Student: Which surface of the chemotaxis protein CheX, from Treponema sp., does this 84-residue minibinder cover?

Target: MDVKVINPFLNATLNTFKQMFQIESNNKEPFVVDIKSGHQWEISGILGITGDYSGVVSVRLHKILAFKLLELSGLTDIPENEKLDMSQELVSEFTNIVSGNAVSSMPGINLTVSPPVTITGKDHVISWPKNYPVVGIPFSTPYGPYEVDVCFK

Starting binder: DPDAITEEEIEEIEEIFDEVREFVSEIPEDELTIKMINKKANELLKPLGLLVLVLPSYQPNTAVAFVRKKNGSKLKMFPLNLYN

Computed backbone of the complex, before any changes:
């Protein structure tokens, strides 16, 4: 995975998170995700990218962080039965904004971002491109971690 | 669906978003946050029994509002042109 692809997503994530939630997040060292192992993420936003490169981008969170992000977005008194659905909307749009900003910051490279989707549930599965590494960019926040996973052919 | 947003409710929601746009127009772009927009929009929609989540778009000067009834089905998307 080329640094030219990873750094735009890293930087777009830092900037977008700060703009949306008015708190800092900090990246840790990128790593190669073991997609064959189970995971503990509860919500994943996913979209595809096409053009000069083809790939998949996912933003992954736990529910406790997602619910806090709703609160930091200015929503109070959300009924408990609405929190997960609203979190899915927040995560899908965050994935969209991060990906749009990342691809816009790649000079001389033409990419198109698909509409995002969100999946939830224990052990939910993402269909990654076969035979290409998935690179995870971990982030820490005061309210828990999140991760941006990217895979480009 | 009896919990769906009606055409009459859509008109009320659009009038409320006109008030939200007026509120936004009074705030310098570099001071405007999504939190401020959500607080204003929910303040105005709460008496109607509605919840809203406003999220920015990667397109400049735009946002998208996701409006739902409490206990109801998901809803309508409303684009918001924040400036111009």
């Amino acid at each position: 995975m080329d640094v030219k692809v990873i750094n735009p997503f890293l930087n777009a994530t830092l900037n977008t998170f700060k703009q949306m939630f008015q708190i800092e997040s900090n990246n840790k060292e990128p790593f190669v995700v073991d997609i064959k192992s189970g995971h503990q993420w509860e919500i994943s936003g996913i979209l595809g990218i096409t053009g000069d490169y083809s790939g998949v981008v996912s933003v992954r969170l736990h529910k406790i962080l997602a619910f806090k992000l709703l609160e930091l977005s200015g929503l109070t008194d959300i009924p408990e039965n609405e929190k997960l659905d609203m979190s899915q909307e927040l995560v899908s749009e965050f994935t969209n904004i991060v990906s749009g900003n990342a691809v816009s910051s790649m000079p001389g490279i033409n990419l198109t971002v698909s509409p995002p989707v969100t999946i939830t549930g224990k052990d939910h599965v993402i269909s990654w491109p076969k035979n290409y590494p998935v690179v995870g960019i971990p982030f820490s926040t005061p309210y828990g971690p999140y991760e941006v996973d990217v895979c480009f052919k | 669906d009896p919990d769906a947003i009606t055409e009459e409710e859509i008109e009320e929601i659009e009038e409320i978003f006109d008030e939200v746009r007026e509120f936004v127009s009074e705030i310098p772009e570099d001071e405007l946050t999504i939190k401020m927009i959500n607080k204003k929009a929910n303040e105005l929609l709460k008496p109607l029994g509605l919840l809203v989540l406003v999220l920015p778009s990667y397109q400049p000067n735009t946002a998208v509002a996701f409006v739902r009834k409490k206990n109801g089905s998901k809803l309508k998307m409303f684009p918001l042109n924040l400036y111009n």

Tutor: A mostly helical one. The target offers nonpolar M20, L70, L75, L90 and I97, a helix end and loop at S73 and G74, and acidic E82, D85, E89 and E93. The binder meets these with its second helix, its strands and nearby loops. All structures and binding effects here are computed, so however plausible, they remain unmeasured.

Student: What does Y58K do, in the loop after the binder's first strand?

Tutor: It gives a poorer predicted binder. The tyrosine lies against target G100, while the lysine mutant has no reliable placement. A flexible, charged side chain may suit that spot badly.

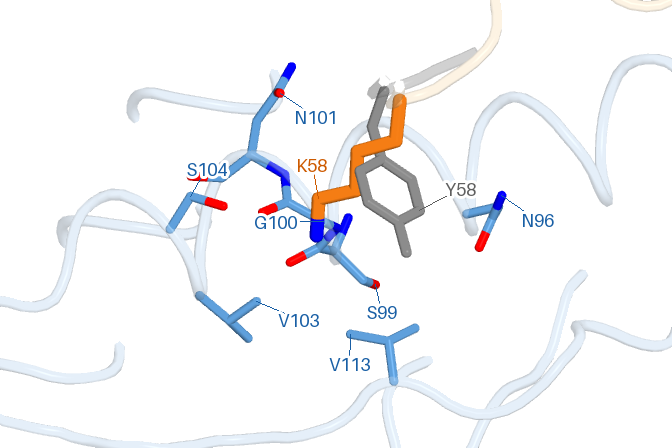
Y58K overlaid on the parent's pose near target G100, N101 and S104, with the old side chain gray, the new one orange and target residues blue. Only one of the repeated predictions is pictured each time, with dashes for its possible hydrogen bonds; the text counts only contacts that most of the models share.

Student: And L75K, in the binder's third strand?

Tutor: That mutation is computed to be favorable. The leucine has no consistent partner, but lysine forms a salt bridge with target E89, plausibly complementing the acidic patch. Binder K70 also gains contact with target P79. This mutant becomes the parent sequence, the basis for further mutations.

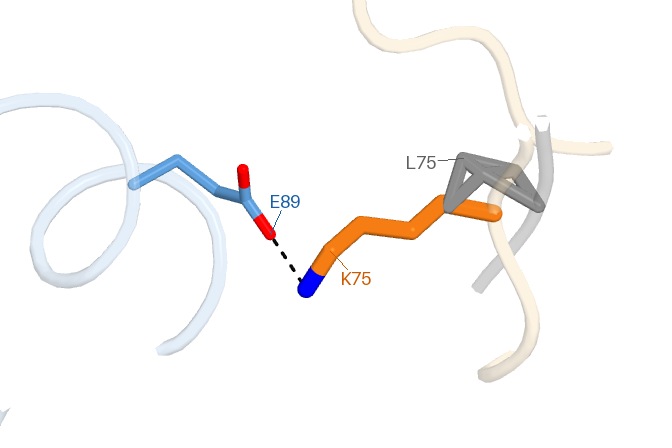
L75K beside target E89.

Student: How about F66Y with K70V?

Tutor: Predicted binding is about level, so the parent sequence stays. In the second strand, F66 only grazes target E89, whereas tyrosine hydrogen-bonds to target E93. In the following loop, valine gives up K70's contact with target P79 and just brushes E82. Binder I34 also loses target M20, so gains and losses may cancel.

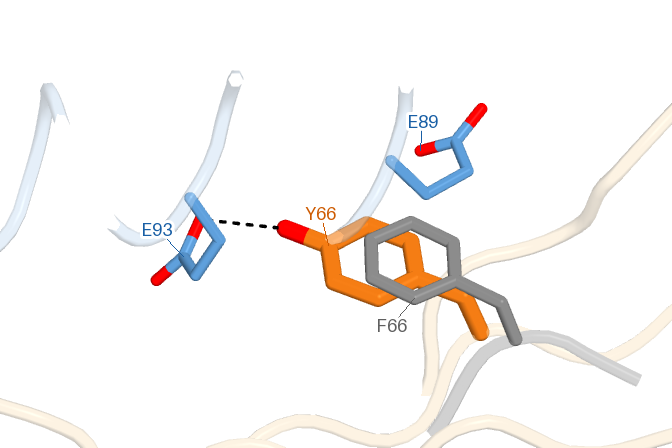
F66Y with target E89 and E93.

Student: What about K69L, in the second strand?

Tutor: It is computed to be neutral and isn't kept. The lysine hardly reaches target E82, and leucine finds no lasting partner. Binder I34 loses target M20, and binder N71 its backbone hydrogen bond to target E82, at no evident cost.

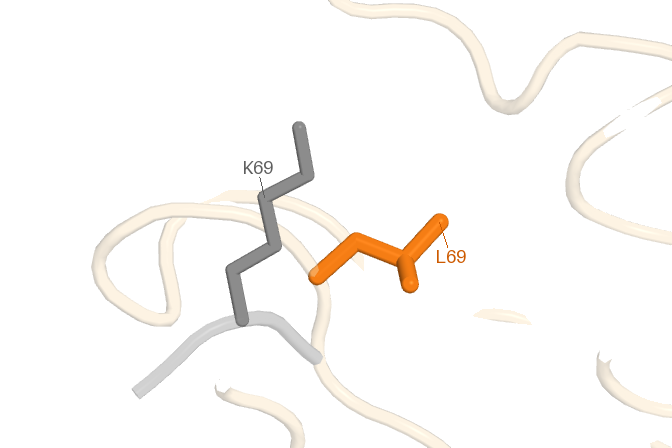
K69L, with no target residue close enough to draw.

Student: What happens with P56I, in the first strand?

Tutor: The mutant is a far poorer predicted binder. Proline nestles against target M20 and I97, and with isoleucine the complex becomes uncertain. Both are nonpolar, so proline's compact ring or its restraint on the backbone probably matters.

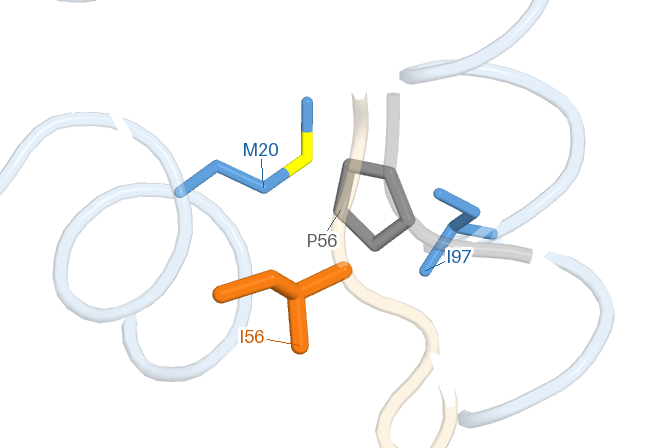
P56I beside target M20 and I97.

Student: And K35Q together with L55K?

Tutor: The pair is computed to be strongly unfavorable. K35, in the second helix, rests against target S73 and G74, and L55, in the first strand, against target E93. The mutant has no dependable docking arrangement. Lysine might seem to suit a glutamate, but L55 also borders nonpolar surface. Either mutation could be responsible.

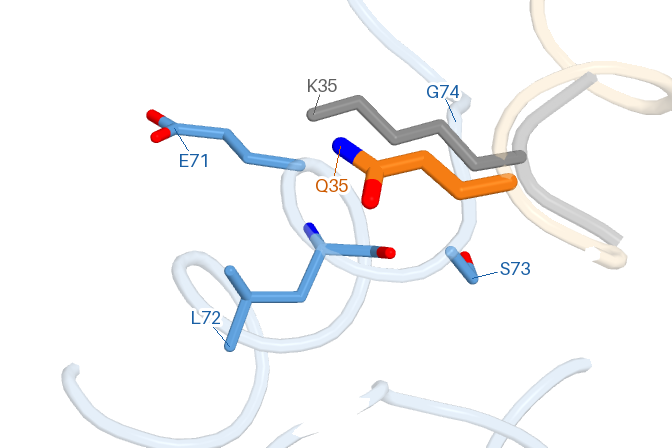
K35Q near target L72, S73 and G74.

Student: What do S57A and Y58G do in their loop?

Tutor: Together they leave predicted binding much the same, and neither is retained. Position 57 has no steady partner before or after. Y58 lies against target G100 and hydrogen-bonds to its backbone, while glycine only skims target I97 and N101. The ring seems dispensable in this pairing, so Y58K may suffer more from adding lysine than from losing tyrosine.

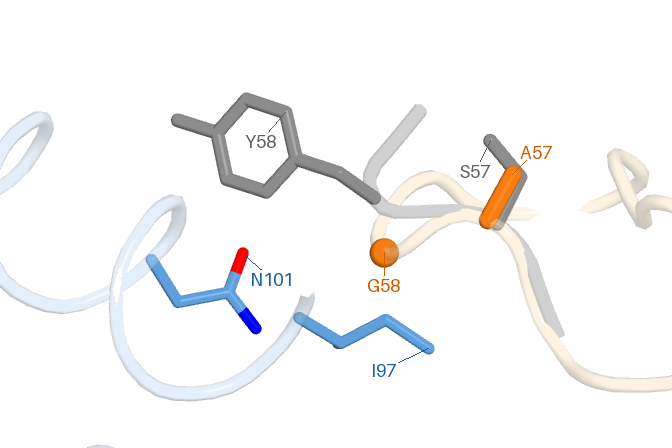
S57A and Y58G near target I97 and N101, with the old binder overlaid on the new pose.

Student: And S57V?

Tutor: This is a poorer predicted binder, with no well-defined pose. Serine has no regular target contact to lose, so contacts don't explain it. A branched side chain might strain the loop.

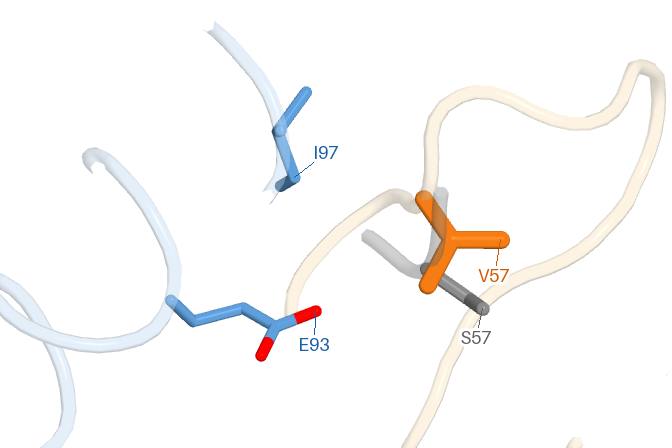
S57V near target E93 and I97.

Student: How does V52S fare, in the first strand?

Tutor: It is computed to be very unfavorable. Valine makes only glancing contact with target L75 and M86, yet the serine mutant cannot be placed reliably. Perhaps valine supports the binder's own fold, since it favors strands and is more readily buried.

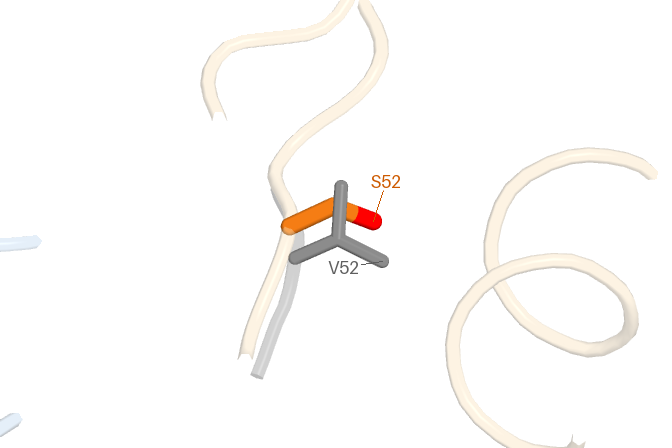
V52S, with no target residue close enough to draw.

Student: What about K35R?

Tutor: The prediction hardly moves, and the parent sequence stands. Arginine lies against target S73 and G74 just as lysine does, consistent with their similar reach and charge, although binder Y58 loses its packing against target G100.

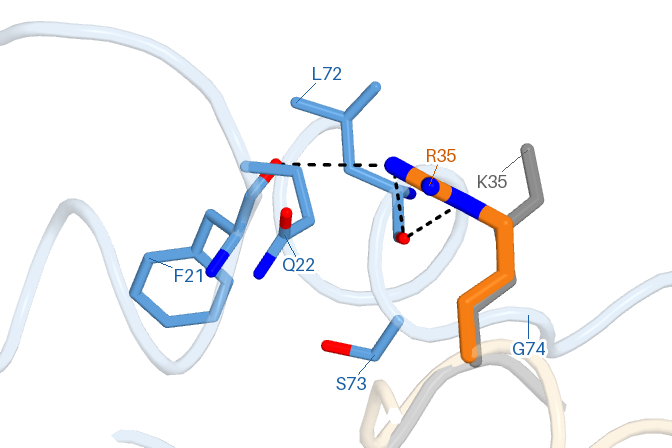
K35R with target Q22, S73 and G74.

Student: And S57G?

Tutor: Glycine there makes a poorer predicted binder. Again serine has no steady contact to lose, and the mutant's position is unresolved. With valine unfavorable and alanine tolerated alongside Y58G, the loop may need a small residue less flexible than glycine.

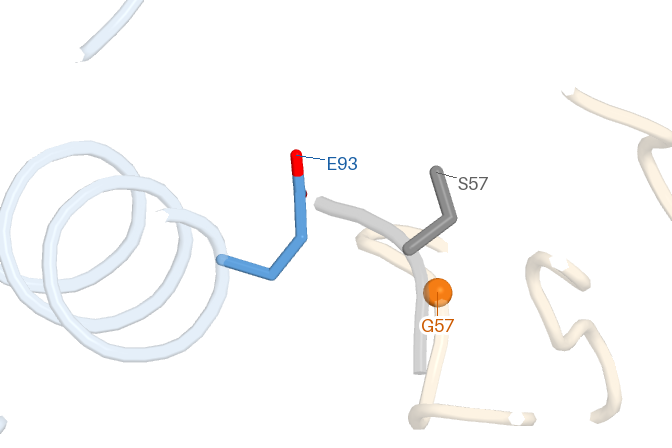
S57G near target E93.

Student: What comes of F66V?

Tutor: The mutation is computed to be unfavorable. F66 touches target E89 only lightly, but valine leaves the docking in doubt. Since tyrosine is tolerated alongside K70V, an aromatic ring may fill space that valine cannot.

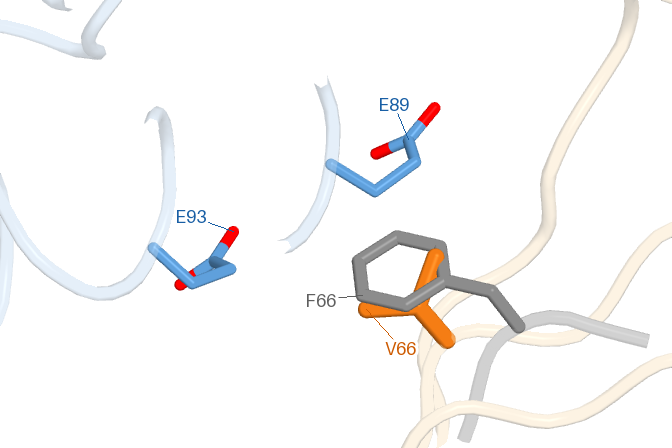
F66V with target E89 and E93.

Student: And N38T, in the second helix?

Tutor: It yields a much poorer predicted binder. Asparagine hydrogen-bonds to the backbone of target S73 and fits against target G74 and L75. No convincing complex emerges with threonine, which is polar too but probably too short to make that bond.

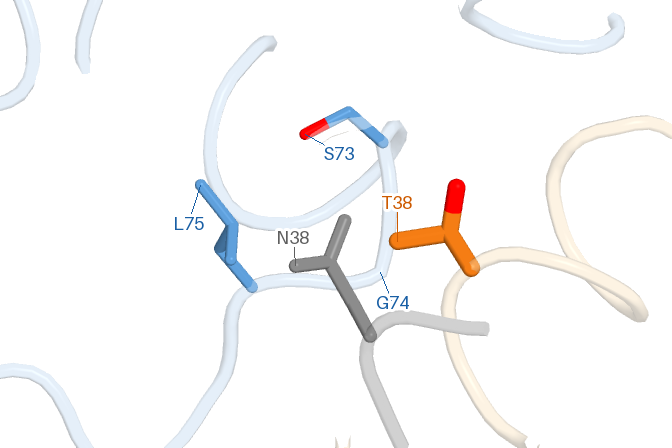
N38T beside target S73, G74 and L75.

Student: What does L51H do, in the first strand?

Tutor: It is computed to be unfavorable. Leucine has faint contacts with target P79 and E82, and the histidine mutant finds no settled pose. A polar ring may fit poorly so near the target's nonpolar P79 and M86.

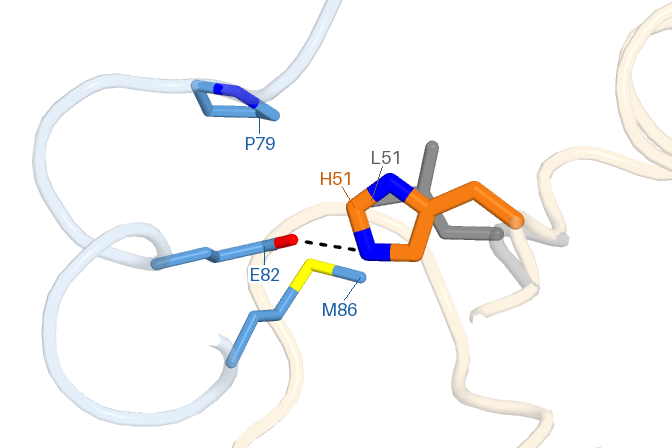
L51H near target P79, E82 and M86.

Student: How about R68H, in the second strand?

Tutor: This mutant is a far better predicted binder and becomes the parent sequence. Arginine, salt-bridged to target E82 and E89 in the starting design, now only brushes them, D85 and M86. Histidine hydrogen-bonds to both glutamates and sits against E82 and M86, so a compact ring seems to fit better than a long charged chain. Elsewhere, binder Y58 gains target N101, while binder I34 loses target M20 and binder N71 its backbone bond to target E82.

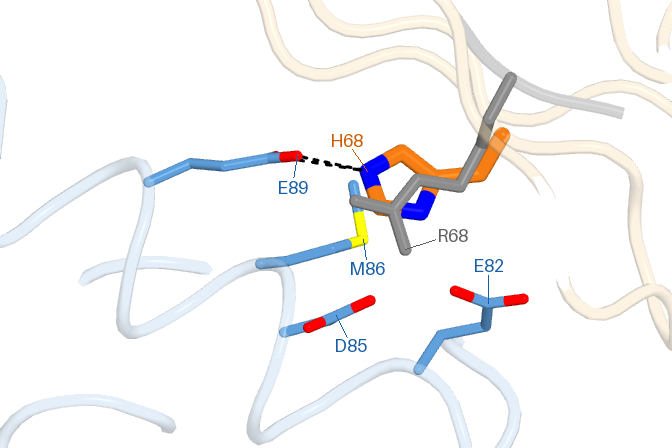
R68H among target E82, D85, M86 and E89.

Student: And K70I?

Tutor: Computed binding is essentially unchanged, so it isn't adopted. Lysine leans on target P79, while isoleucine scarcely meets P79 and E82. That loop contact appears to contribute little.

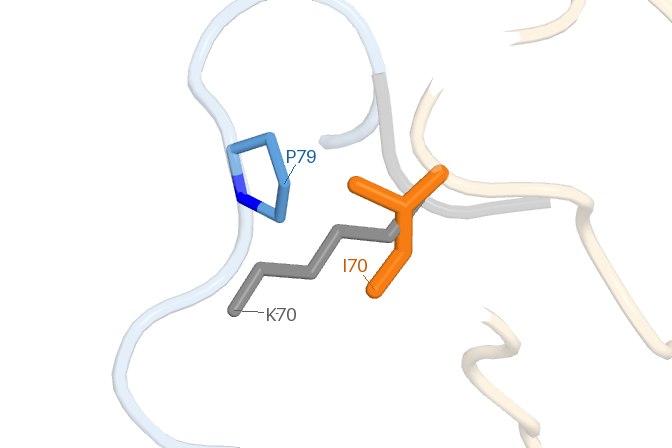
K70I beside target P79.

Student: What about I34M with K39E, both in the second helix?

Tutor: The combination is computed to be favorable and becomes the parent sequence. I34 rests against target S73, and methionine touches S73 and M20 lightly. K39's contact with target G74 fades with glutamate. Meanwhile, binder K74 gains a salt bridge to target D85. That may help, but the local contacts don't explain the gain, and neither mutation can be credited alone.

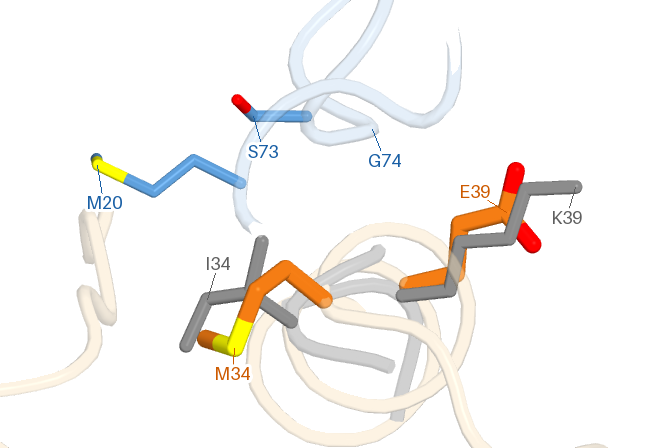
I34M and K39E near target M20, S73 and G74.

Student: What happens with K35L?

Tutor: The result is a poorer predicted binder. Leucine keeps lysine's contacts with target S73 and G74. However, binder H68 no longer packs against target E82, and binder K74 loses its bridge to target D85, though binder K75 regains one with target E89. Given that arginine is tolerated, position 35 may prefer a long, positive side chain.

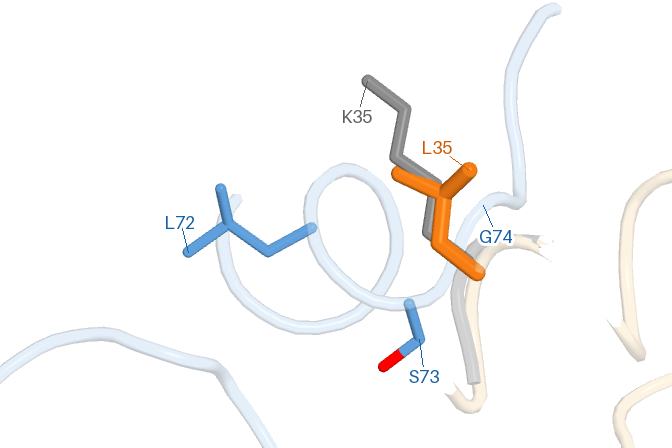
K35L with target L72, S73 and G74.

Student: And K69Y?

Tutor: It is computed to be unfavorable. Tyrosine, like lysine, only grazes target E82, and the salt bridge to target D85 passes from binder K74 to binder K75. Leucine is neutral in an earlier parent sequence, so the ring's bulk may shift its neighbors, but the contacts offer no clear cause.

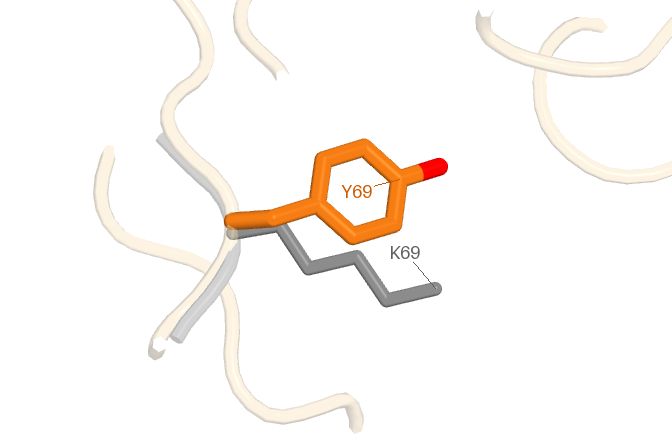
K69Y, with no target residue close enough to draw.

Student: Which design comes out best overall?

Tutor: The one carrying L75K, R68H, I34M and K39E. It is a far better predicted binder than the start, with a confidently modelled interface.

Final binder: DPDAITEEEIEEIEEIFDEVREFVSEIPEDELTMKMINEKANELLKPLGLLVLVLPSYQPNTAVAFVHKKNGSKKKMFPLNLYN

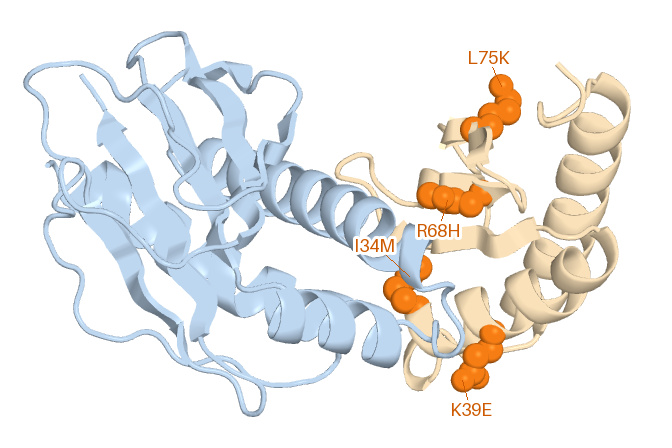
The final complex, with the target pale blue, the binder pale orange and the side chains that differ from the start as orange spheres.

Student: So what does this target want from a binder?

Tutor: At the target's S73 and G74, the predictions favor binder N38 for a backbone hydrogen bond, with lysine or arginine at 35. Along the first strand, they favor nonpolar residues: binder L51, L53 and L55 cover target L70, L75, M86 and L90, and P56 meets target M20 and I97, with V52 probably supporting the fold.

At the acidic patch, they favor histidine at binder 68 between target E82 and E89, an aromatic ring at 66, and lysines at 74 and 75, although only K74 keeps a salt bridge in the final model. M34 and E39 are supported only as a pair, and position 70 is permissive.

They argue against the polar replacements tried at binder 51 and 52, threonine at 38, isoleucine at 56, glycine or valine at 57, lysine at 58, valine at 66, leucine at 35, tyrosine at 69, and K35Q combined with L55K.